Side-chain swaps in a minibinder against a DUF1488 family protein

The target was a DUF1488 family protein from Ancylobacter.

Target sequence: MSDHHAGRGPDDMLQRRAVRFGVRGPQDIIDCFVSWDALDQLEGGGPAVNTSDRLARFERHRPAIEAAAMAKCRVTDAQPEAILLEASDVKPGTV

Starting binder sequence: MKRKKYSDKELLEIAKKAFKYYVRYQYYGDLGLYDSPPLRRAVYYYNKYLEELFDYFPDYDEVYNAFWNSEGNEDRFERLFRRLLRRR

Predicted complex (target, then binder):
Amino acid sequence: MSDHHAGRGPDDMLQRRAVRFGVRGPQDIIDCFVSWDALDQLEGGGPAVNTSDRLARFERHRPAIEAAAMAKCRVTDAQPEAILLEASDVKPGTV
Amino acid sequence: MKRKKYSDKELLEIAKKAFKYYVRYQYYGDLGLYDSPPLRRAVYYYNKYLEELFDYFPDYDEVYNAFWNSEGNEDRFERLFRRLLRRR
Repeated sequence: MSDHHAGRGPDDMLQRRAVRFGVRGPQDIIDCFVSWDALDQLEGGGPAVNTSDRLARFERHRPAIEAAAMAKCRVTDAQPEAILLEASDVKPGTV
Repeated sequence: MKRKKYSDKELLEIAKKAFKYYVRYQYYGDLGLYDSPPLRRAVYYYNKYLEELFDYFPDYDEVYNAFWNSEGNEDRFERLFRRLLRRR
């Protein structure tokens, strides 16, 4: 289940202000990015204080983030490409 | 004066340190230990050494890609990073 493939977990990219993650595509893992702003919108409590906090927020909202990435992937189609999730691609804590 | 001139060999050594902490924090993340001192420490050192590399590689994406495309394999990371060294 969990393995030692450390390159497959989320990577908080300070220079891009986004967290990189992968979703399974037709041939490969597709590169995905969720912006810090999108994560903050999902969390609803203001900006994360550091990378550890941001990674915890990513994990807390992972199902919603991955679902948004999958939905956007289907629209953009045939070739695996980077999927960029912005705040407009995610909803704040909808019930 | 803080800035040092690093040789290619020294840059590779810094990259290997960053890679060690990248793998380590990914491991703790896989265990769900996001609020743990070991993960916070690993992330701190990953970011520290990574920032040193950015002084020498203006294309941040190429540096991030060496880590991502290594898929946690040290030999693959070294090959990808040596390619960056040749291209800069």

All structures and binding changes were predicted computationally, and none was confirmed by measurement.

1. The p.Gln26Lys, p.Val43Trp mutant was set against the starting binder, and its predicted binding was superior. In binder helix 1, Lys26 gave up glutamine's hydrogen bond to the target's Pro10 backbone but formed a salt bridge with target Asp11. In helix 2, valine had reached only target Thr51, whereas the larger Trp43 also covered Asp12 and Leu14 and hydrogen-bonded to the Asp12 backbone. Either swap could have helped. This mutant became the parent sequence, the basis for further swaps.

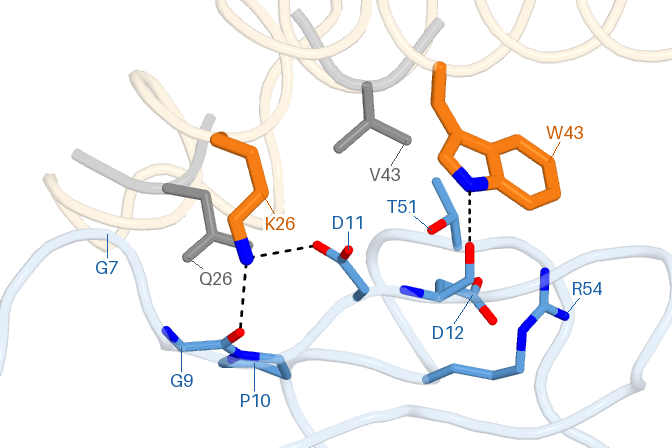
Binder swaps p.Gln26Lys and p.Val43Trp near target Asp11, Asp12 and Thr51, with old side chains gray, new ones orange and target residues blue. Here and below, any dashes link polar atoms that lie close in one sampled model; only those that persist from model to model count as bonds in the text.

2. After p.Asn47Asp and p.Phe54Tyr, both in helix 2, predicted binding deteriorated. Asp47 nearly lost asparagine's contact with target Leu14, while Tyr54 lay against target Gln15 as phenylalanine had. Binder Trp43 also lost its backbone hydrogen bond. A charge beside leucine may have been unfavorable, but the swaps were not separated. The parent sequence was kept.

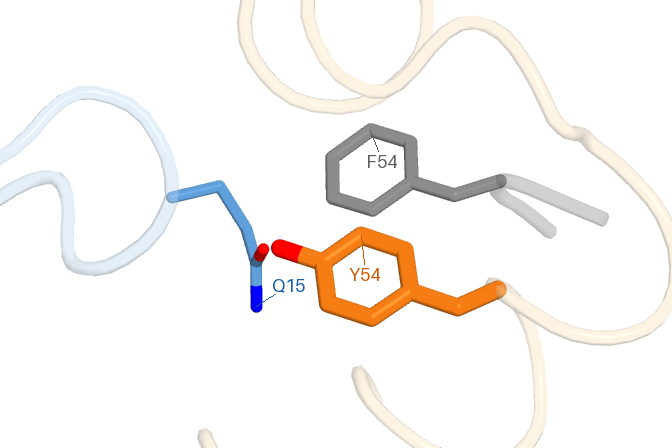
Binder swap p.Phe54Tyr beside target Gln15.

3. With p.Tyr34Ser and p.Asp35Gln, the modelled complex seemed far more loosely bound. In the loop after binder helix 1, Tyr34 had rested on the target's helical Leu55 and Glu59 and hydrogen-bonded to Glu59, while Asp35 had only grazed target Ser52. The mutant could not be placed reliably, perhaps because serine lacked the ring's reach and surface. Neither swap was retained.

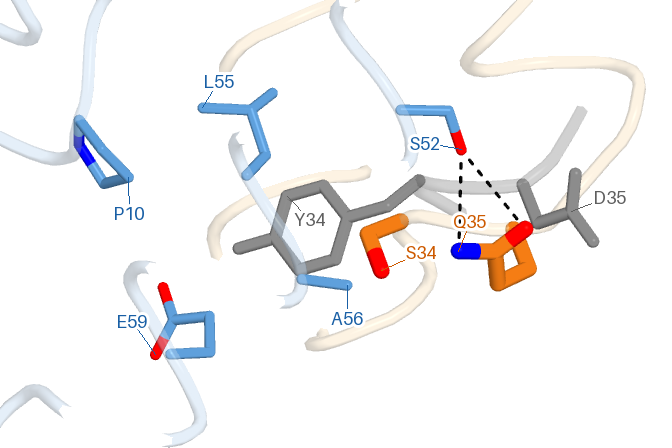
Binder swaps p.Tyr34Ser and p.Asp35Gln near target Ser52, Leu55 and Glu59.

4. The p.Tyr34Asp, p.Arg40Lys, p.Phe54Asn, p.Tyr60Lys mutant was compared with the parent sequence, and its predicted binding was far inferior. No dependable complex emerged. The swaps removed the binder's Tyr34 ring, the arginine that had hydrogen-bonded to target Ser52, and the aromatics flanking target Gln15. Asp34 might also have repelled target Glu59, though no single cause could be assigned. The parent sequence stood.

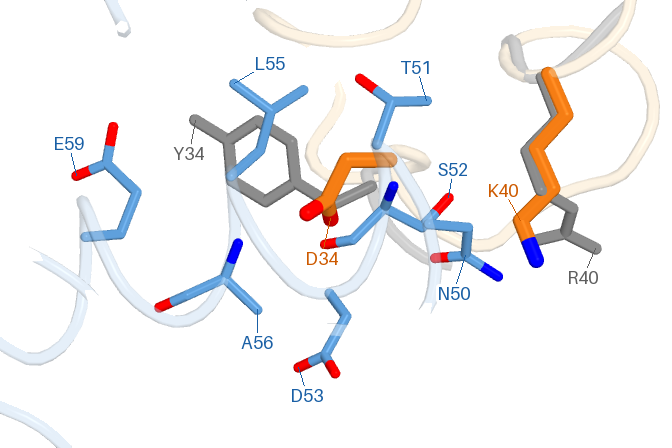
Binder swaps p.Tyr34Asp and p.Arg40Lys, overlaid on the parent's pose near target Ser52, Leu55 and Glu59.

5. Following p.Lys26Gln and p.Gly72Tyr, predicted binding improved. The restored Gln26 traded the salt bridge to target Asp11 for a hydrogen bond to the target's Pro10 backbone. Gly72, in a binder loop, had made no lasting contact, whereas Tyr72 lay along target Arg8 and hydrogen-bonded to the Gly9 backbone. The new ring plausibly steadied this target loop, although the reversion may have contributed. Both swaps entered the parent sequence.

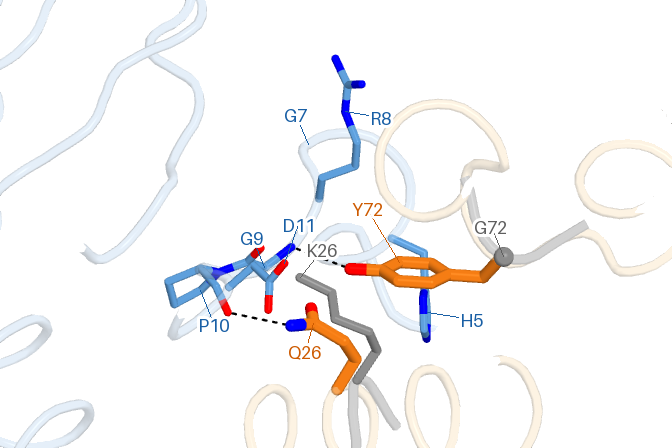
Binder swaps p.Lys26Gln and p.Gly72Tyr near target Arg8, Gly9, Pro10 and Asp11.

6. With p.Gln26Arg and p.Tyr64Asp, the complex was predicted to be much more loosely bound. Arg26 hydrogen-bonded to the backbone of target Gly9 instead of Pro10. In binder helix 3, Tyr64 had spanned target Met13 and Gln15 and hydrogen-bonded to the Gln15 backbone, but Asp64 retained only the Met13 contact. The shorter side chain probably accounted for some of the loss. Both swaps were dropped.

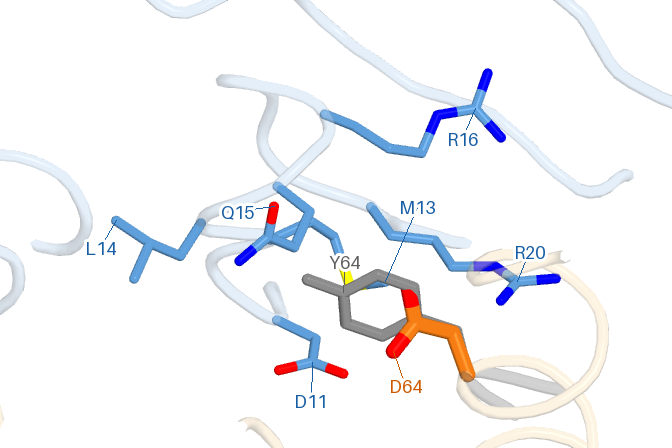
Binder swap p.Tyr64Asp near target Met13 and Gln15.

7. The p.Arg40Met, p.Trp43Ile, p.Glu51Asp, p.Trp68Leu mutant was set against the parent sequence, and its computed binding was far inferior. Its position on the target was uncertain. Binder Trp68, in helix 3, had contacted target Arg8, Asp11, Arg20 and Phe21 and hydrogen-bonded to Asp31. Aliphatic replacements could supply neither the broad faces nor the hydrogen-bond donors of Trp43 and Trp68. Met40 likewise lacked arginine's donors for target Ser52, while binder Glu51 had been peripheral. The parent sequence remained.

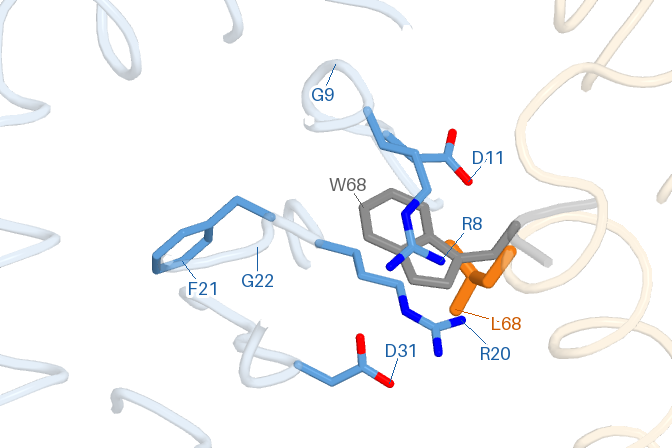
Binder swap p.Trp68Leu, overlaid on the parent's pose near target Arg20, Phe21 and Asp31.

8. After p.Gln26Phe and p.Trp68Val, predicted binding deteriorated sharply, with no credible placement of the binder. Phenylalanine could not reproduce Gln26's hydrogen bond to target Pro10, and valine was probably too small to fill Trp68's place against the target's strands. Neither was carried forward.

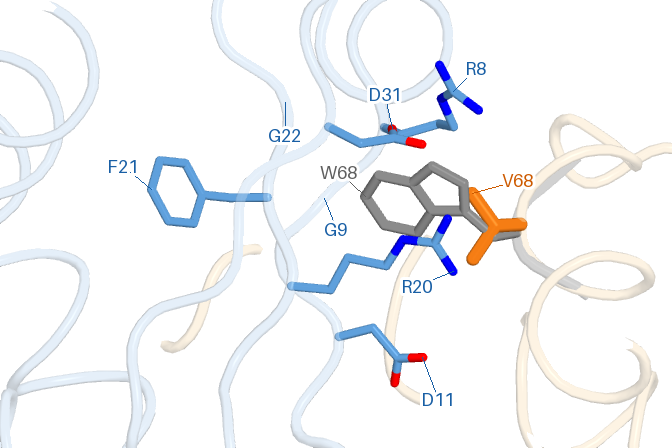
Binder swap p.Trp68Val, overlaid on the parent's pose near target Asp11, Arg20, Phe21 and Asp31.

9. With p.Leu39Tyr, p.Phe54Tyr, p.Tyr60Phe and p.Tyr64Leu, the modelled complex seemed far more loosely bound. No arrangement was trustworthy. Binder Leu39 had only brushed the target helix around Ser52, and the other swaps surrounded target Gln15. Positions 54 and 60 stayed aromatic, so the loss of Tyr64's ring and hydroxyl was a plausible, unisolated cause. The parent sequence was unchanged.

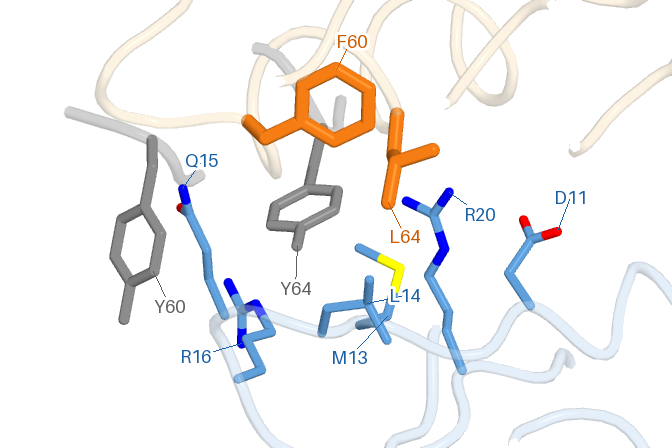
Binder swaps p.Tyr64Leu and p.Tyr60Phe near target Met13, Gln15 and Arg16.

10. The p.Ser36Leu, p.Tyr72Trp mutant was compared with the parent sequence, and its predicted binding was far inferior. It did not settle reliably on the target. Binder Ser36 had scarcely met target Ser52, while Tyr72 had engaged target Arg8 and Gly9. Added bulk might have disturbed either binder loop, but the contacts did not reveal which. Both swaps were discarded.

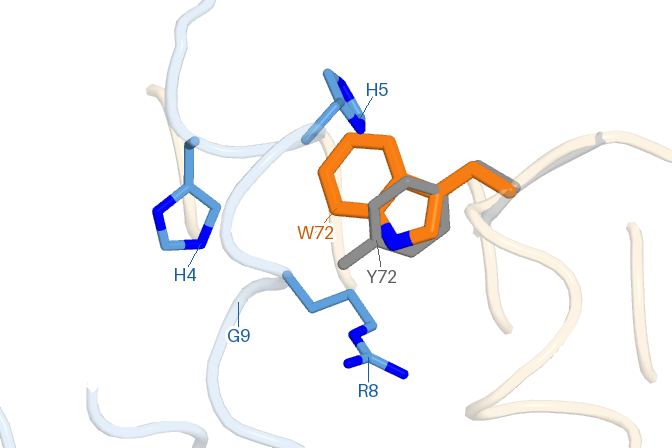
Binder swap p.Tyr72Trp, overlaid on the parent's pose near target Arg8 and Gly9.

11. After p.Asp30Glu, p.Asp35Gly, p.Leu39Phe and p.Arg40Asp, predicted binding improved. Glu30, in helix 1, lost aspartate's hydrogen bond to target His4. The other swaps converged on target Ser52. Gly35 gained a backbone hydrogen bond to it, Phe39 pressed against it where leucine had been marginal, and Asp40 kept a hydrogen bond despite the charge reversal. A flexible glycine and a short acceptor may have fitted this small polar residue well, although no swap earned individual credit. This mutant became the parent sequence.

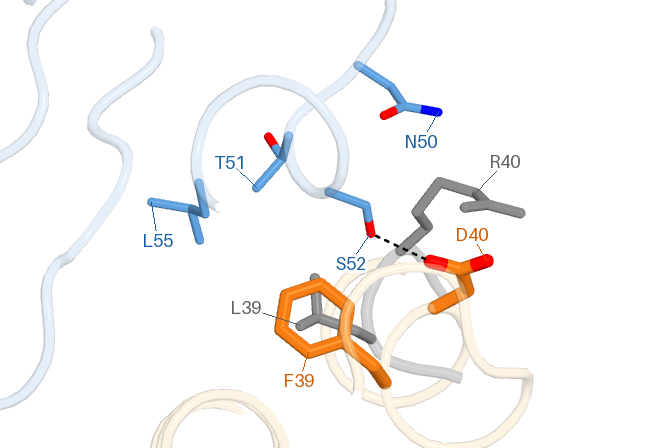
Binder swaps p.Arg40Asp and p.Leu39Phe near target Thr51, Ser52 and Leu55.

12. With p.Glu30Asp and p.Glu51Leu, the modelled complex seemed about as tightly bound. Neither binder glutamate had held a persistent contact, and Asp30 and Leu51 merely skimmed target His5 and Gln15, respectively. Both positions appeared peripheral. The parent sequence was retained.

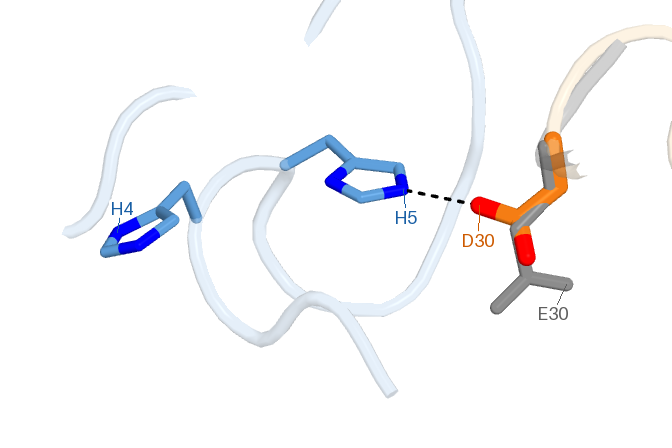
Binder swap p.Glu30Asp near target His4 and His5.

13. The p.Glu30Leu, p.Trp68Phe mutant was set against the parent sequence, and its predicted binding was inferior. Binder position 30 stayed out of steady contact. Phe68 still met target Arg8, Arg20 and Phe21, but lost the contact with Asp11 and the hydrogen bond to Asp31. This suggested that a smaller ring lacking the indole NH did only part of tryptophan's job. The swaps were not kept.

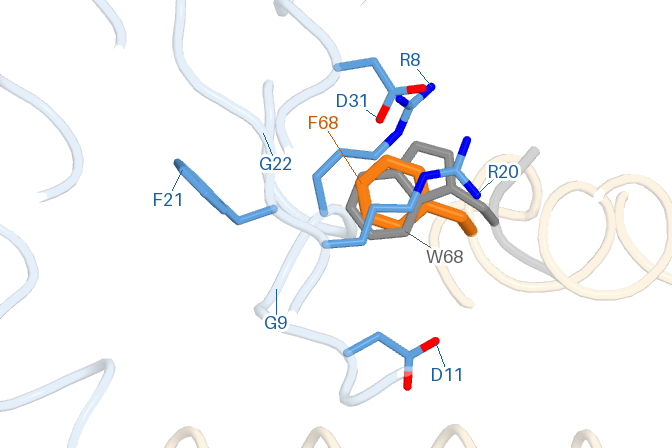
Binder swap p.Trp68Phe near target Asp11, Arg20, Phe21 and Asp31.

14. Following p.Tyr25Ile, p.Asn47Ala, p.Tyr64Gln and p.Glu71Leu, predicted binding deteriorated greatly. In binder helix 1, Tyr25 had hydrogen-bonded to target Asp11 and the Asp12 backbone, whereas Ile25 made no stable contact. Gln64 kept target Met13 and bonded to the Asp12 backbone, but lost tyrosine's hold on Leu14 and Gln15. Ala47 gave up a faint contact with target Leu14, and Leu71 leaned on target Arg8. Losing the tyrosines probably outweighed the gains. The parent sequence stood.

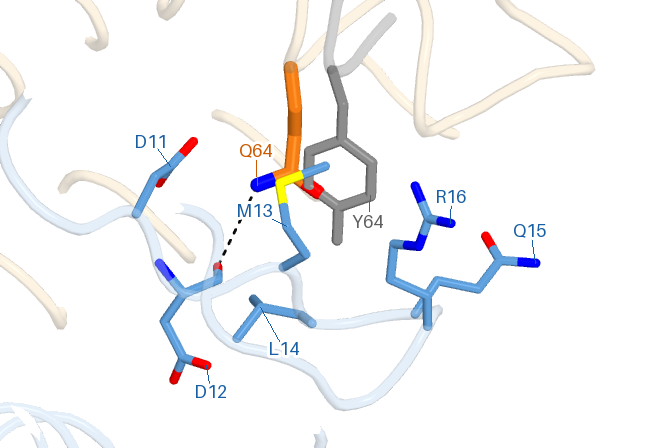
Binder swap p.Tyr64Gln near target Asp12, Met13, Leu14 and Gln15.

15. With p.Tyr25Leu and p.Tyr64Trp, the complex was predicted to be far more loosely bound, and its geometry was unresolved. Leu25 had no hydroxyl for target Asp11 and Asp12. Trp64 remained aromatic, but its differently placed donor may have missed the backbone of target Leu14 and Gln15. Neither swap was adopted.

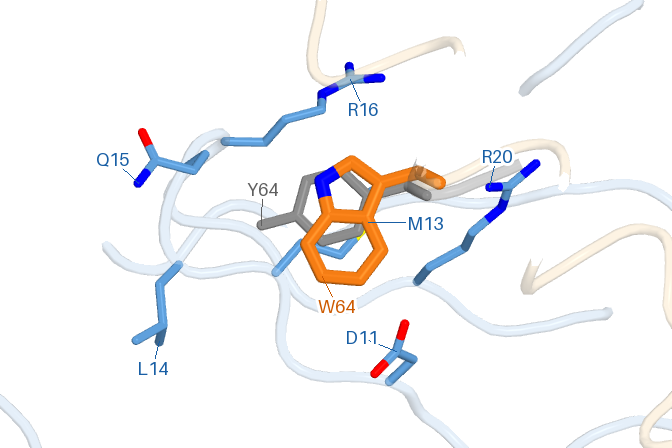
Binder swap p.Tyr64Trp, overlaid on the parent's pose near target Met13, Leu14 and Gln15.

16. The p.Tyr25Trp, p.Phe39Trp mutant was compared with the parent sequence, and its predicted binding was far inferior. Trp25 touched target Asp11, Asp12 and Leu55 without tyrosine's hydrogen bonds. Trp39 extended from target Ser52 to Thr51, while binder Gly35 and Asp40 lost their hydrogen bonds to Ser52. The larger rings apparently added surface at the expense of polar fit. The parent sequence was kept.

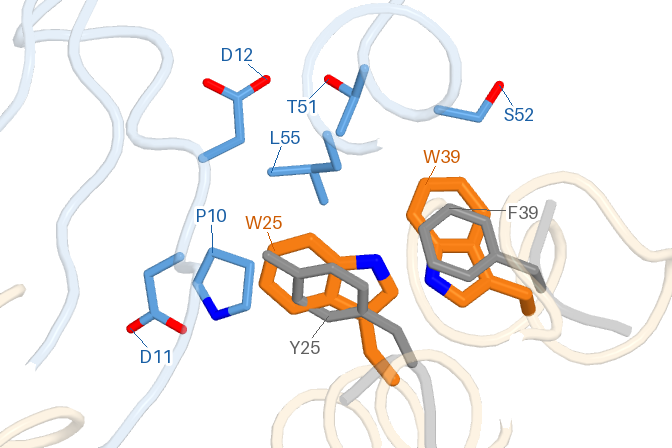
Binder swaps p.Tyr25Trp and p.Phe39Trp near target Asp11, Asp12, Thr51 and Ser52.

The best design overall was mutant 11, predicted to bind far better than the starting binder, with a confidently modelled interface. It carried p.Asp30Glu, p.Asp35Gly, p.Leu39Phe, p.Arg40Asp, p.Val43Trp and p.Gly72Tyr.

Final binder sequence: MKRKKYSDKELLEIAKKAFKYYVRYQYYGELGLYGSPPFDRAWYYYNKYLEELFDYFPDYDEVYNAFWNSEYNEDRFERLFRRLLRRR

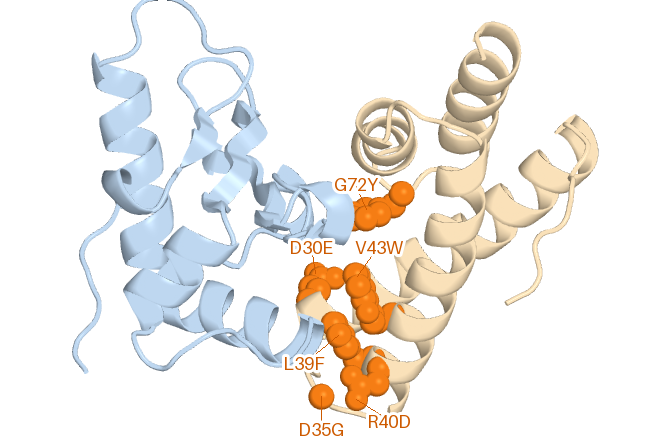
The whole final complex, with the target pale blue, the binder pale orange and side chains differing from the start as orange spheres.

Against this target, the predictions favored aromatic side chains that also hydrogen-bonded: binder Tyr25 at target Asp11 and Asp12, Tyr34 at Leu55 and Glu59, Tyr64 along Met13 to Gln15, Trp68 at Arg20, Phe21 and Asp31, and Tyr72 at Arg8 and Gly9. They also favored a broad ring at binder position 43, over target Asp12, Leu14 and Thr51, and the combination of Gly35, Phe39 and Asp40 around target Ser52. Binder Gln26 supplied polar contacts to the target's loop backbone, and binder Phe54 and Tyr60 flanked target Gln15. Binder Asp61 and Asn65, never varied, paired with target Arg16 and Arg20, while binder positions 30 and 51 appeared tolerant.

The predictions argued against shrinking the central aromatics, removing their hydrogen-bonding groups, or enlarging binder positions 25, 39, 64 and 72 to tryptophan. Because every mutant combined swaps, each single-position preference remained an inference.